# Walking the interface of a minibinder against a dodecin domain protein

The target was a dodecin domain-containing protein from Alphaproteobacteria, or possibly one domain of it: MAIMKSEQIMAESTKSFEDAIQTAVSRFSKTVRGLASANVNNMSTTVKNGKIATYRVNLQMTFEIEPAVTKAKKTK

The starting design was a minibinder of 71 residues: MFPNVTEGGLDADFRAVIPVKDMAKVTGKDLEGFIKDFEKYLKEEKGVEDATIYLFQKPNGVVLLAKRVNN

Backbone model:
């Protein structure tokens, strides 16, 4: 049985939402073992001088905090 | 800097709703296109050049909200 944890991560890119997400997922996956999903809580952009300046995403990362228990203790 | 914002909690200056028949087929490039179209509209029709644009995905489309930079 796996225990899952969820954390909010905020990412920003000058290129695209995809780049912000991919970079955040890549970095986060190196800090946890069982990254299962990344849900977008919200997306936004900053606009300056009539141009999109940055792409922002708020991600909800869901991951395992410990591998599933390899032997079930609930045999009773 | 950018808090966990929900559509209902945002007091936006401008709003657009883009109906989409099948949201499962919408790509990230489509979403960027919607934002760029809204940015162009804000600039050309409303004279707004500095803003934050928020995008919310709904089952039936996309909602775009714009908040002008501290005026």
């Amino acid at each position: 049985m796996a225990i899952m944890k969820s954390e909010q991560i905020m990412a920003e890119s000058t290129k695209s939402f995809e780049d912000a997400i991919q970079t955040a997922v890549s970095r986060f996956s190196k800090t946890v073992r069982g990254l299962a999903s990344a849900n977008v809580n919200n997306m936004s952009t900053t606009v300056k001088n009539g141009k999109i300046a940055t792409y922002r995403v708020n991600l909800q990362m869901t991951f395992e905090i410990e591998p599933a228990v390899t032997k079930a203790k609930k045999t009773k | 800097m950018f808090p966990n914002v929900t559509e209902g909690g945002l007091d936006a200056d401008f709003r657009a709703v883009i109906p989409v028949k099948d949201m499962a087929k919408v790509t990230g490039k489509d979403l960027e296109g919607f934002i760029k179209d809204f940015e162009k509209y804000l600039k050309e029709e409303k004279g707004v050049e500095d803003a934050t644009i928020y995008l919310f995905q709904k089952p039936n489309g996309v909602v775009l909200l714009a908040k002008r930079v501290n005026n």

The site centered on an exposed target strand, from M43 to V47, and the surface beside it. The binder's second strand ran alongside, with binder A51, I53 and L55 making backbone hydrogen bonds to target V47, T45 and M43, respectively. The binder's first helix lay across a largely nonpolar patch that included target F17, M43, V47 and I52. At the margins, one binder loop met the target's N49–G50 turn, and binder F2 rested against target M10 and R56.

All structures and outcomes here were computed, so each verdict describes the quality of a predicted interface, untested by experiment. Every variant was made from the current lead, initially the starting design, and compared with it.

## The binder's first helix

The first variant changed E to D at position 39, where the helix glutamate had rested against target V47 and G50. It scored below the current lead, and the calculation could not place it reliably on the target. Aspartate keeps the negative charge but has one methylene fewer, so it probably offered less nonpolar surface to target V47. It is also a poorer helix former.

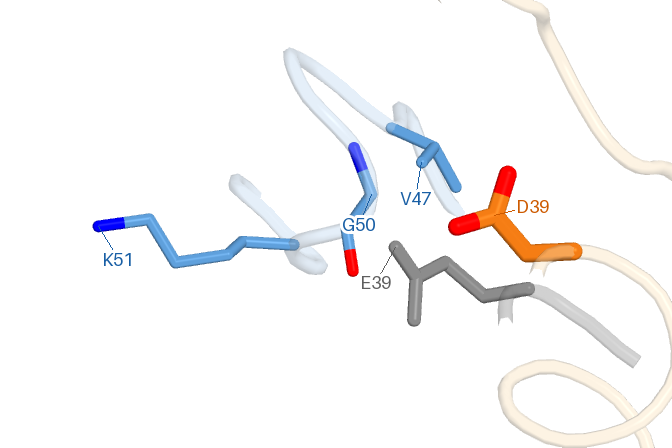
E to D at position 39, with the old side chain in gray, the new one in orange, and target V47, G50 and K51 in blue. In every panel, a dashed line is a polar contact in that particular model; the text counts only contacts that most of the models share.

Earlier in the helix, binder E32 lay against target S16, F17 and Y55 and hydrogen-bonded to the backbone of F17. With E to W at position 32, predicted binding was weaker, and no dependable arrangement of the complex emerged. Target F17 sat at the start of a helix, where free backbone NH groups welcome a carboxylate. Tryptophan presumably could not fill that role, whatever its extra surface offered.

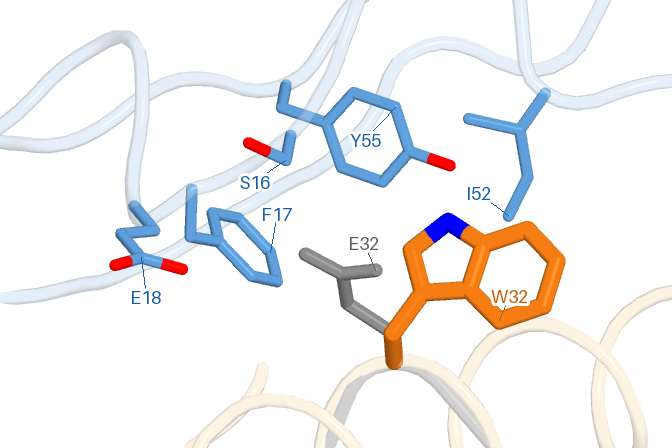
E to W at position 32, laid onto the earlier pose, near target S16, F17 and Y55.

The next substitution, E to D at position 32, shortened the same glutamate that had reached the backbone of target F17. The calculation disfavored it and left the binder's placement uncertain. Since the charge was preserved, the likely lesson was one of reach: the site seemed to need an acid at the end of a glutamate-length side chain.

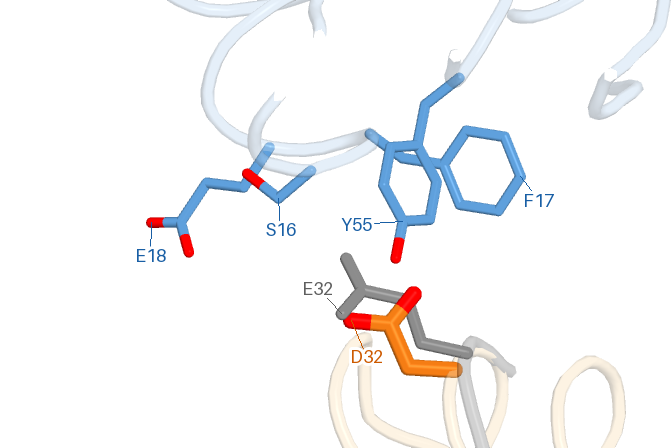
E to D at position 32, superimposed on the earlier pose, with target S16, F17, E18 and Y55.

One variant combined L to F at position 31, I to T at position 35 and L to N at position 55. Both binder leucines had contacted target M43, while the isoleucine had sat among target F17, T45 and I52. The modelled interface deteriorated, with no pose firm enough to interpret. Putting polar groups on a nonpolar face was a plausible cause, as was crowding by phenylalanine, but the effects could not be separated.

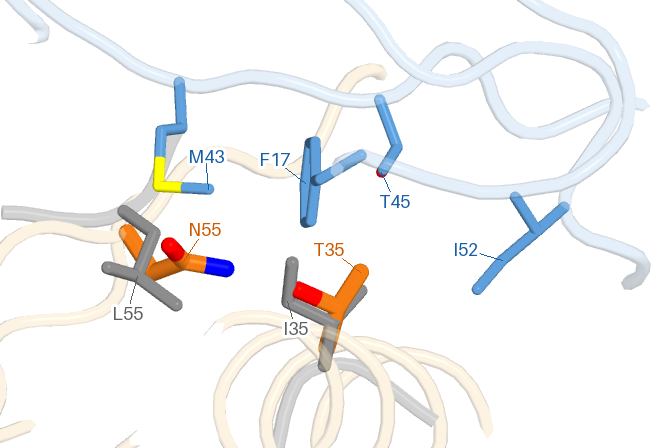
I to T at position 35 and L to N at position 55, on the earlier pose, with target F17, M43, T45 and I52.

## The N-terminal loop and the strand pairing

Binder N4 only grazed target Q8, N41, N42 and N58. Changing N to S at position 4 left predicted binding about the same, and the current lead was retained. The serine found no lasting partner, and binder F2 lost its contacts with target M10 and R56. That this cost so little suggested that the N-terminal loop contributed only modestly.

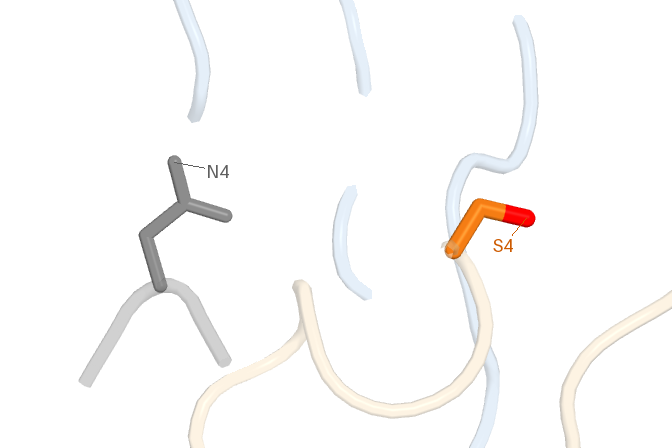
N to S at position 4, with the old binder laid onto the new pose and no target residue close enough to draw.

In the binder's second strand, T to L at position 52 replaced a residue that had brushed target S44 and T45. The substitution was computed to be unfavorable, and the docking was unreliable. Such faint original contacts did not explain the result. Threonine is branched at its β-carbon, which suits strands, so it may have helped hold the pairing edge in shape.

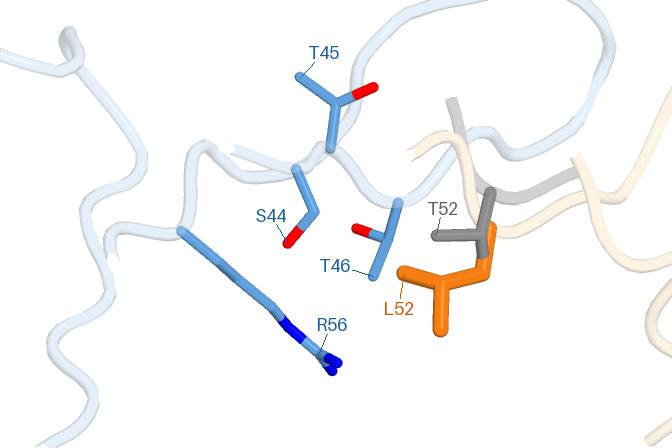
T to L at position 52, beside target S44, T45, T46 and R56.

Another variant brought together N to Y at position 4, E to Q at position 49 and L to M at position 55. Binder N4 had been peripheral, whereas binder E49 had met target N49 and G50, and binder L55 target M43, through both packing and backbone hydrogen bonds. This combination scored below the current lead. With no trustworthy model of its contacts, the loss could not be assigned to any one substitution.

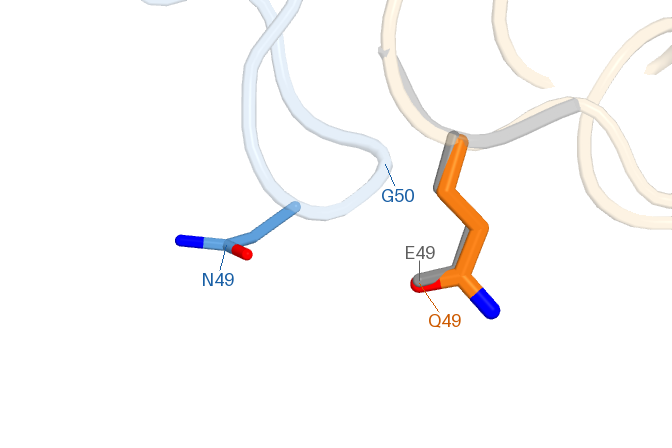
E to Q at position 49, next to target N49 and G50.

Helix and strand changed together with E to R at position 32, Y to F at position 54 and L to R at position 55. The old residues had engaged the target's F17 region, S44 and M43, respectively. Predicted binding was weaker, and the geometry of the complex remained unresolved. Reversing the charge at position 32 and placing a charge beside target M43 were both plausible liabilities, while the effect of removing the tyrosine hydroxyl stayed unknown.

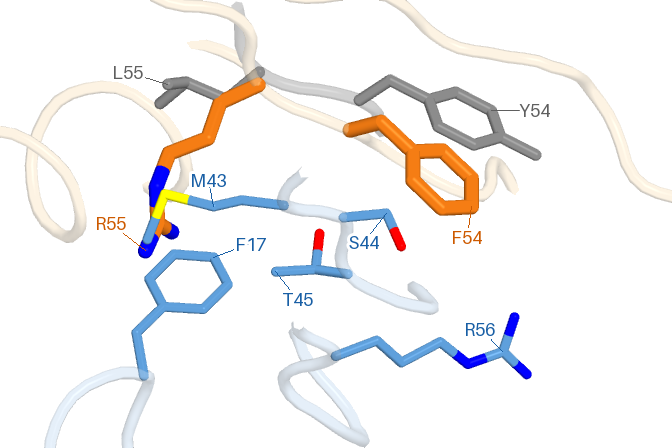
Y to F at position 54 and L to R at position 55, on the earlier pose, near target F17, M43 and S44.

## Around target V47

The substitution E to V at position 39 replaced the glutamate lying against target V47 and G50. The variant scored far above the current lead and took its place. Valine touched the same target residues, while binder F2 lost contact with target M10 and R56. The gain probably came from the character of the contact, since a nonpolar side chain can cover target V47 without the cost of stripping water from a charge. This reading also fitted the poor showing of aspartate here.

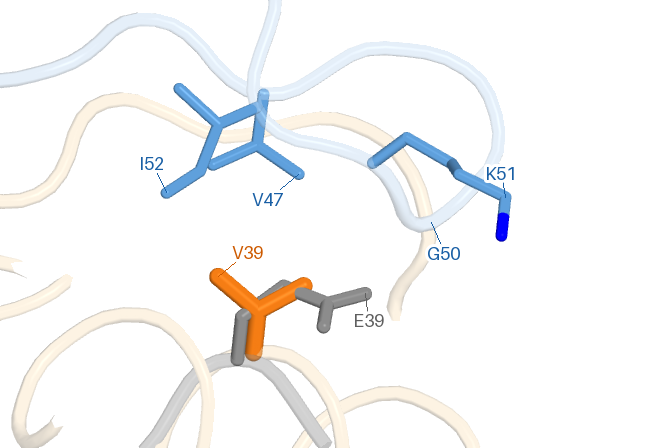
E to V at position 39, among target V47, G50, K51 and I52.

With binder V39 carried forward, A to P at position 51 altered the residue whose backbone paired with target V47. The calculation strongly disfavored this variant and gave it no reliable pose. Proline has no backbone NH to donate, and its ring restricts the chain, so it most likely disrupted the strand pairing.

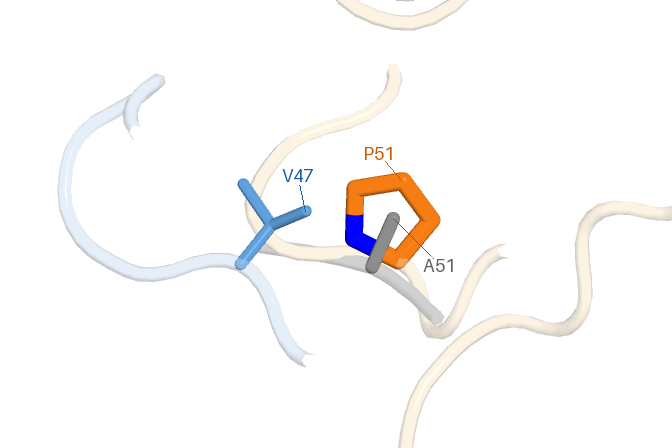
A to P at position 51, opposite target V47.

## Around target M43 and F17

Toward the other end of the binder strand, Q to A at position 57 trimmed a side chain that had only skimmed target M43. The modelled interface deteriorated. Alanine made no persistent contact with the target, but so slight a loss hardly accounted for the outcome. Alanine's low preference for strands may have contributed.

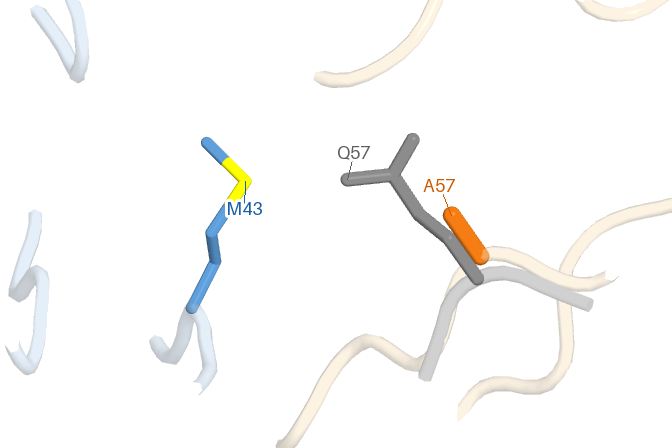
Q to A at position 57, near target M43.

In the binder helix, G to F at position 28 put a side chain where glycine had scarcely reached target F17. Predicted binding was stronger, and this variant became the current lead. The ring nestled against target F17, E18, I21 and M43, apparently covering nonpolar surface that glycine had left open. Replacing a flexible glycine may also have steadied the helix.

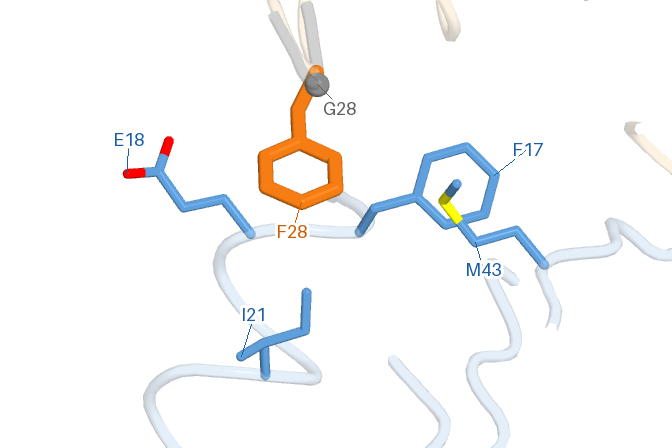
G to F at position 28, with target F17, E18, I21 and M43.

## The rim and the middle of the strand

The following variant carried M to S at position 1, K to A at position 36 and I to V at position 53. Binder M1 had no regular target partner, binder K36 leaned on target I52, and binder I53 touched target V47 while pairing with the backbone of target T45. The set was computed to be favorable, and all three substitutions passed into the current lead.

Binder S1 stayed free of the target, binder A36 hardly reached target I52, and binder V53 kept the backbone bond but gave up the packing against target V47. Elsewhere, binder N4 gained a backbone hydrogen bond to target Q8, and binder V39 met target K51. Smaller side chains may have let the binder settle differently, though no single substitution could be credited.

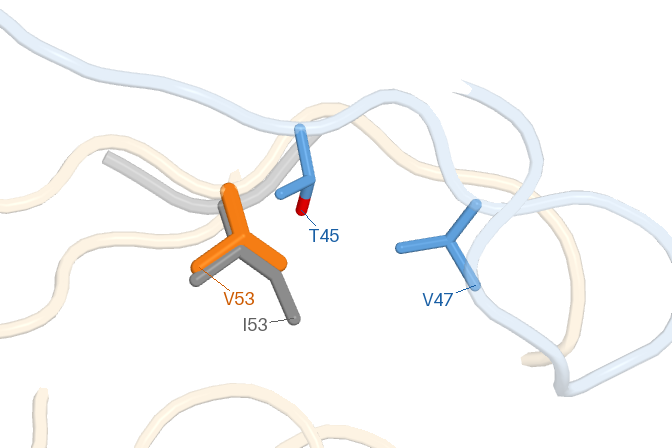
I to V at position 53, alongside target T45 and V47.

In the N-terminal loop, V to N at position 5 replaced a residue in glancing contact with target N42. The variant scored about level with the current lead and was not carried forward. The asparagine had no steady partner, and binder N4 lost its hydrogen bonds to target Q8 and N42 and its packing against target N41. Once more, contacts in this loop appeared to count for little.

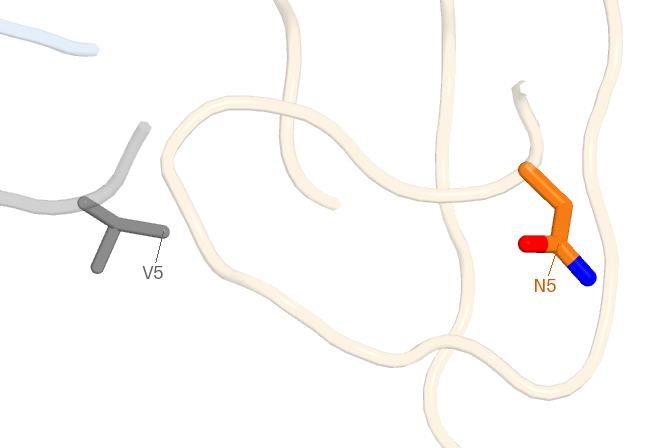
V to N at position 5, with the old binder superimposed on the new pose and no target residue near enough to show.

Late in the helix, binder K43 just reached target N49 and G50. Substituting K to H at position 43 made no appreciable difference to the calculation, so lysine stayed. Histidine settled against target G50 while binder E49 lost its packing there, perhaps an even exchange.

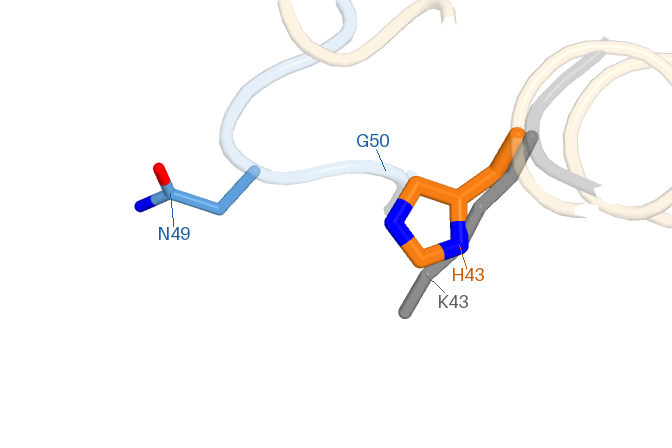
K to H at position 43, by target N49 and G50.

## The face toward target M43, T45 and V47

A further variant combined F to Y at position 28, V to D at position 53 and Y to Q at position 54. In the current lead, binder F28 covered target F17, E18, I21 and M43, binder V53 paired with target T45, and binder Y54 rested on target S44. Predicted binding was much weaker.

The new tyrosine retained only target I21 and M43, and the glutamine merely brushed target M43 and S44. Binder F2 and N4 also lost contacts. The aspartate kept the backbone pairing and added a hydrogen bond to target T45, which may not have repaid the cost of partly burying a charge. Any of the three substitutions could have contributed.

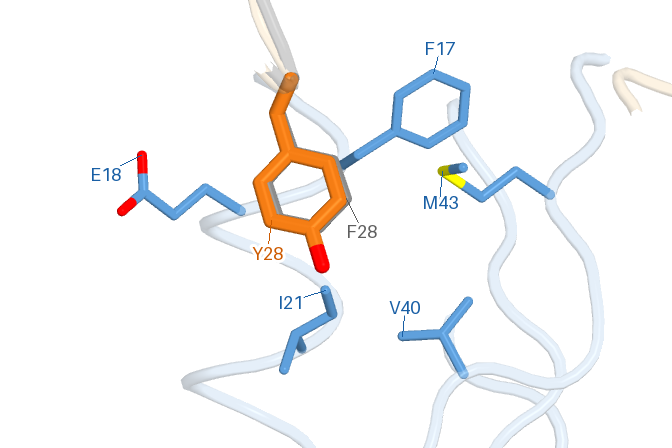
F to Y at position 28, with target F17, E18, I21, V40 and M43.

Made alone, V to S at position 53 replaced the valine paired with target T45. The modelled interface deteriorated sharply. The backbone bond survived and binder Q57 gained contact with target M43, but binder F2 lost target M10, and binder N4 lost target Q8 and N41. Pairing alone seemed insufficient: valine probably supplied nonpolar bulk and a preference for strands that serine, like aspartate, lacked.

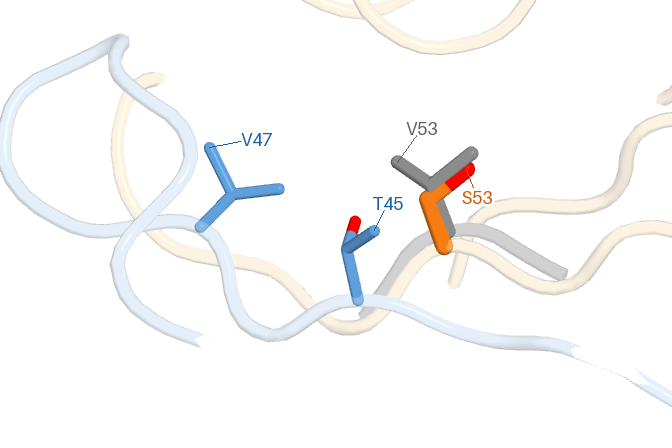
V to S at position 53, near target T45 and V47.

With V to F at position 53, an aromatic ring replaced the same valine opposite target T45. This variant scored below the current lead. Phenylalanine preserved the backbone bond and reached target V47, and binder Q57 met target M43. However, binder V39 lost target K51, and binder N4 lost target Q8 and N41. The ring may have been too bulky for the rest of the binder to sit as before.

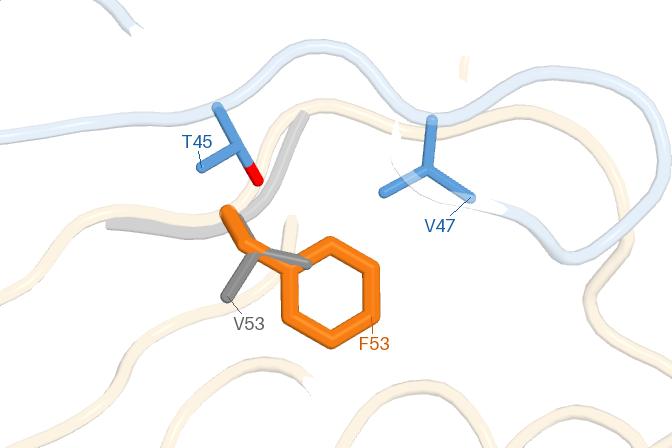
V to F at position 53, beside target T45 and V47.

## The interface as a whole

The best design overall scored far above the start and had a confidently predicted interface. It carried M to S at position 1, G to F at position 28, K to A at position 36, E to V at position 39 and I to V at position 53.

Its sequence was: SFPNVTEGGLDADFRAVIPVKDMAKVTFKDLEGFIADFVKYLKEEKGVEDATVYLFQKPNGVVLLAKRVNN

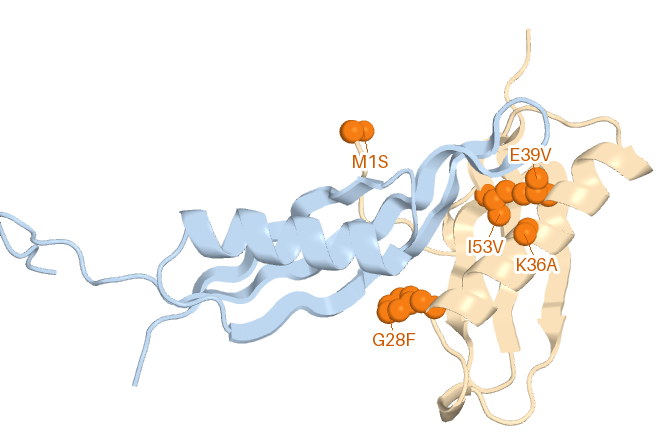
The whole final complex, with the target in pale blue, the binder in pale orange, and side chains that differ from the start as orange spheres.

The predictions favored a binder that paired with the target's exposed strand and covered the neighboring nonpolar patch with a helix. Binder positions 51, 53 and 55 carried the backbone pairing, extended by positions 49 and 50 at the target's turn. Position 53 did best with a compact, β-branched nonpolar residue, and threonine was preferred to leucine at 52, as was glutamine to alanine at 57.

On the binder helix, the calculation favored phenylalanine at 28 against target F17, I21 and M43, valine at 39 against target V47, and glutamate at 32 to reach the backbone of target F17. Binder L31, I35 and L55 completed the nonpolar face, with binder Y54 on target S44, although these were changed only in combinations. Single substitutions at binder positions 4, 5 and 43 mattered little.

The predictions argued against proline at binder position 51, an acid at 39, a shorter acid or bulky ring at 32, and a small polar or oversized side chain at 53. Across this site, they favored side chains matched in size and polarity to the target surface, and an added contact alone was no assurance of stronger predicted binding.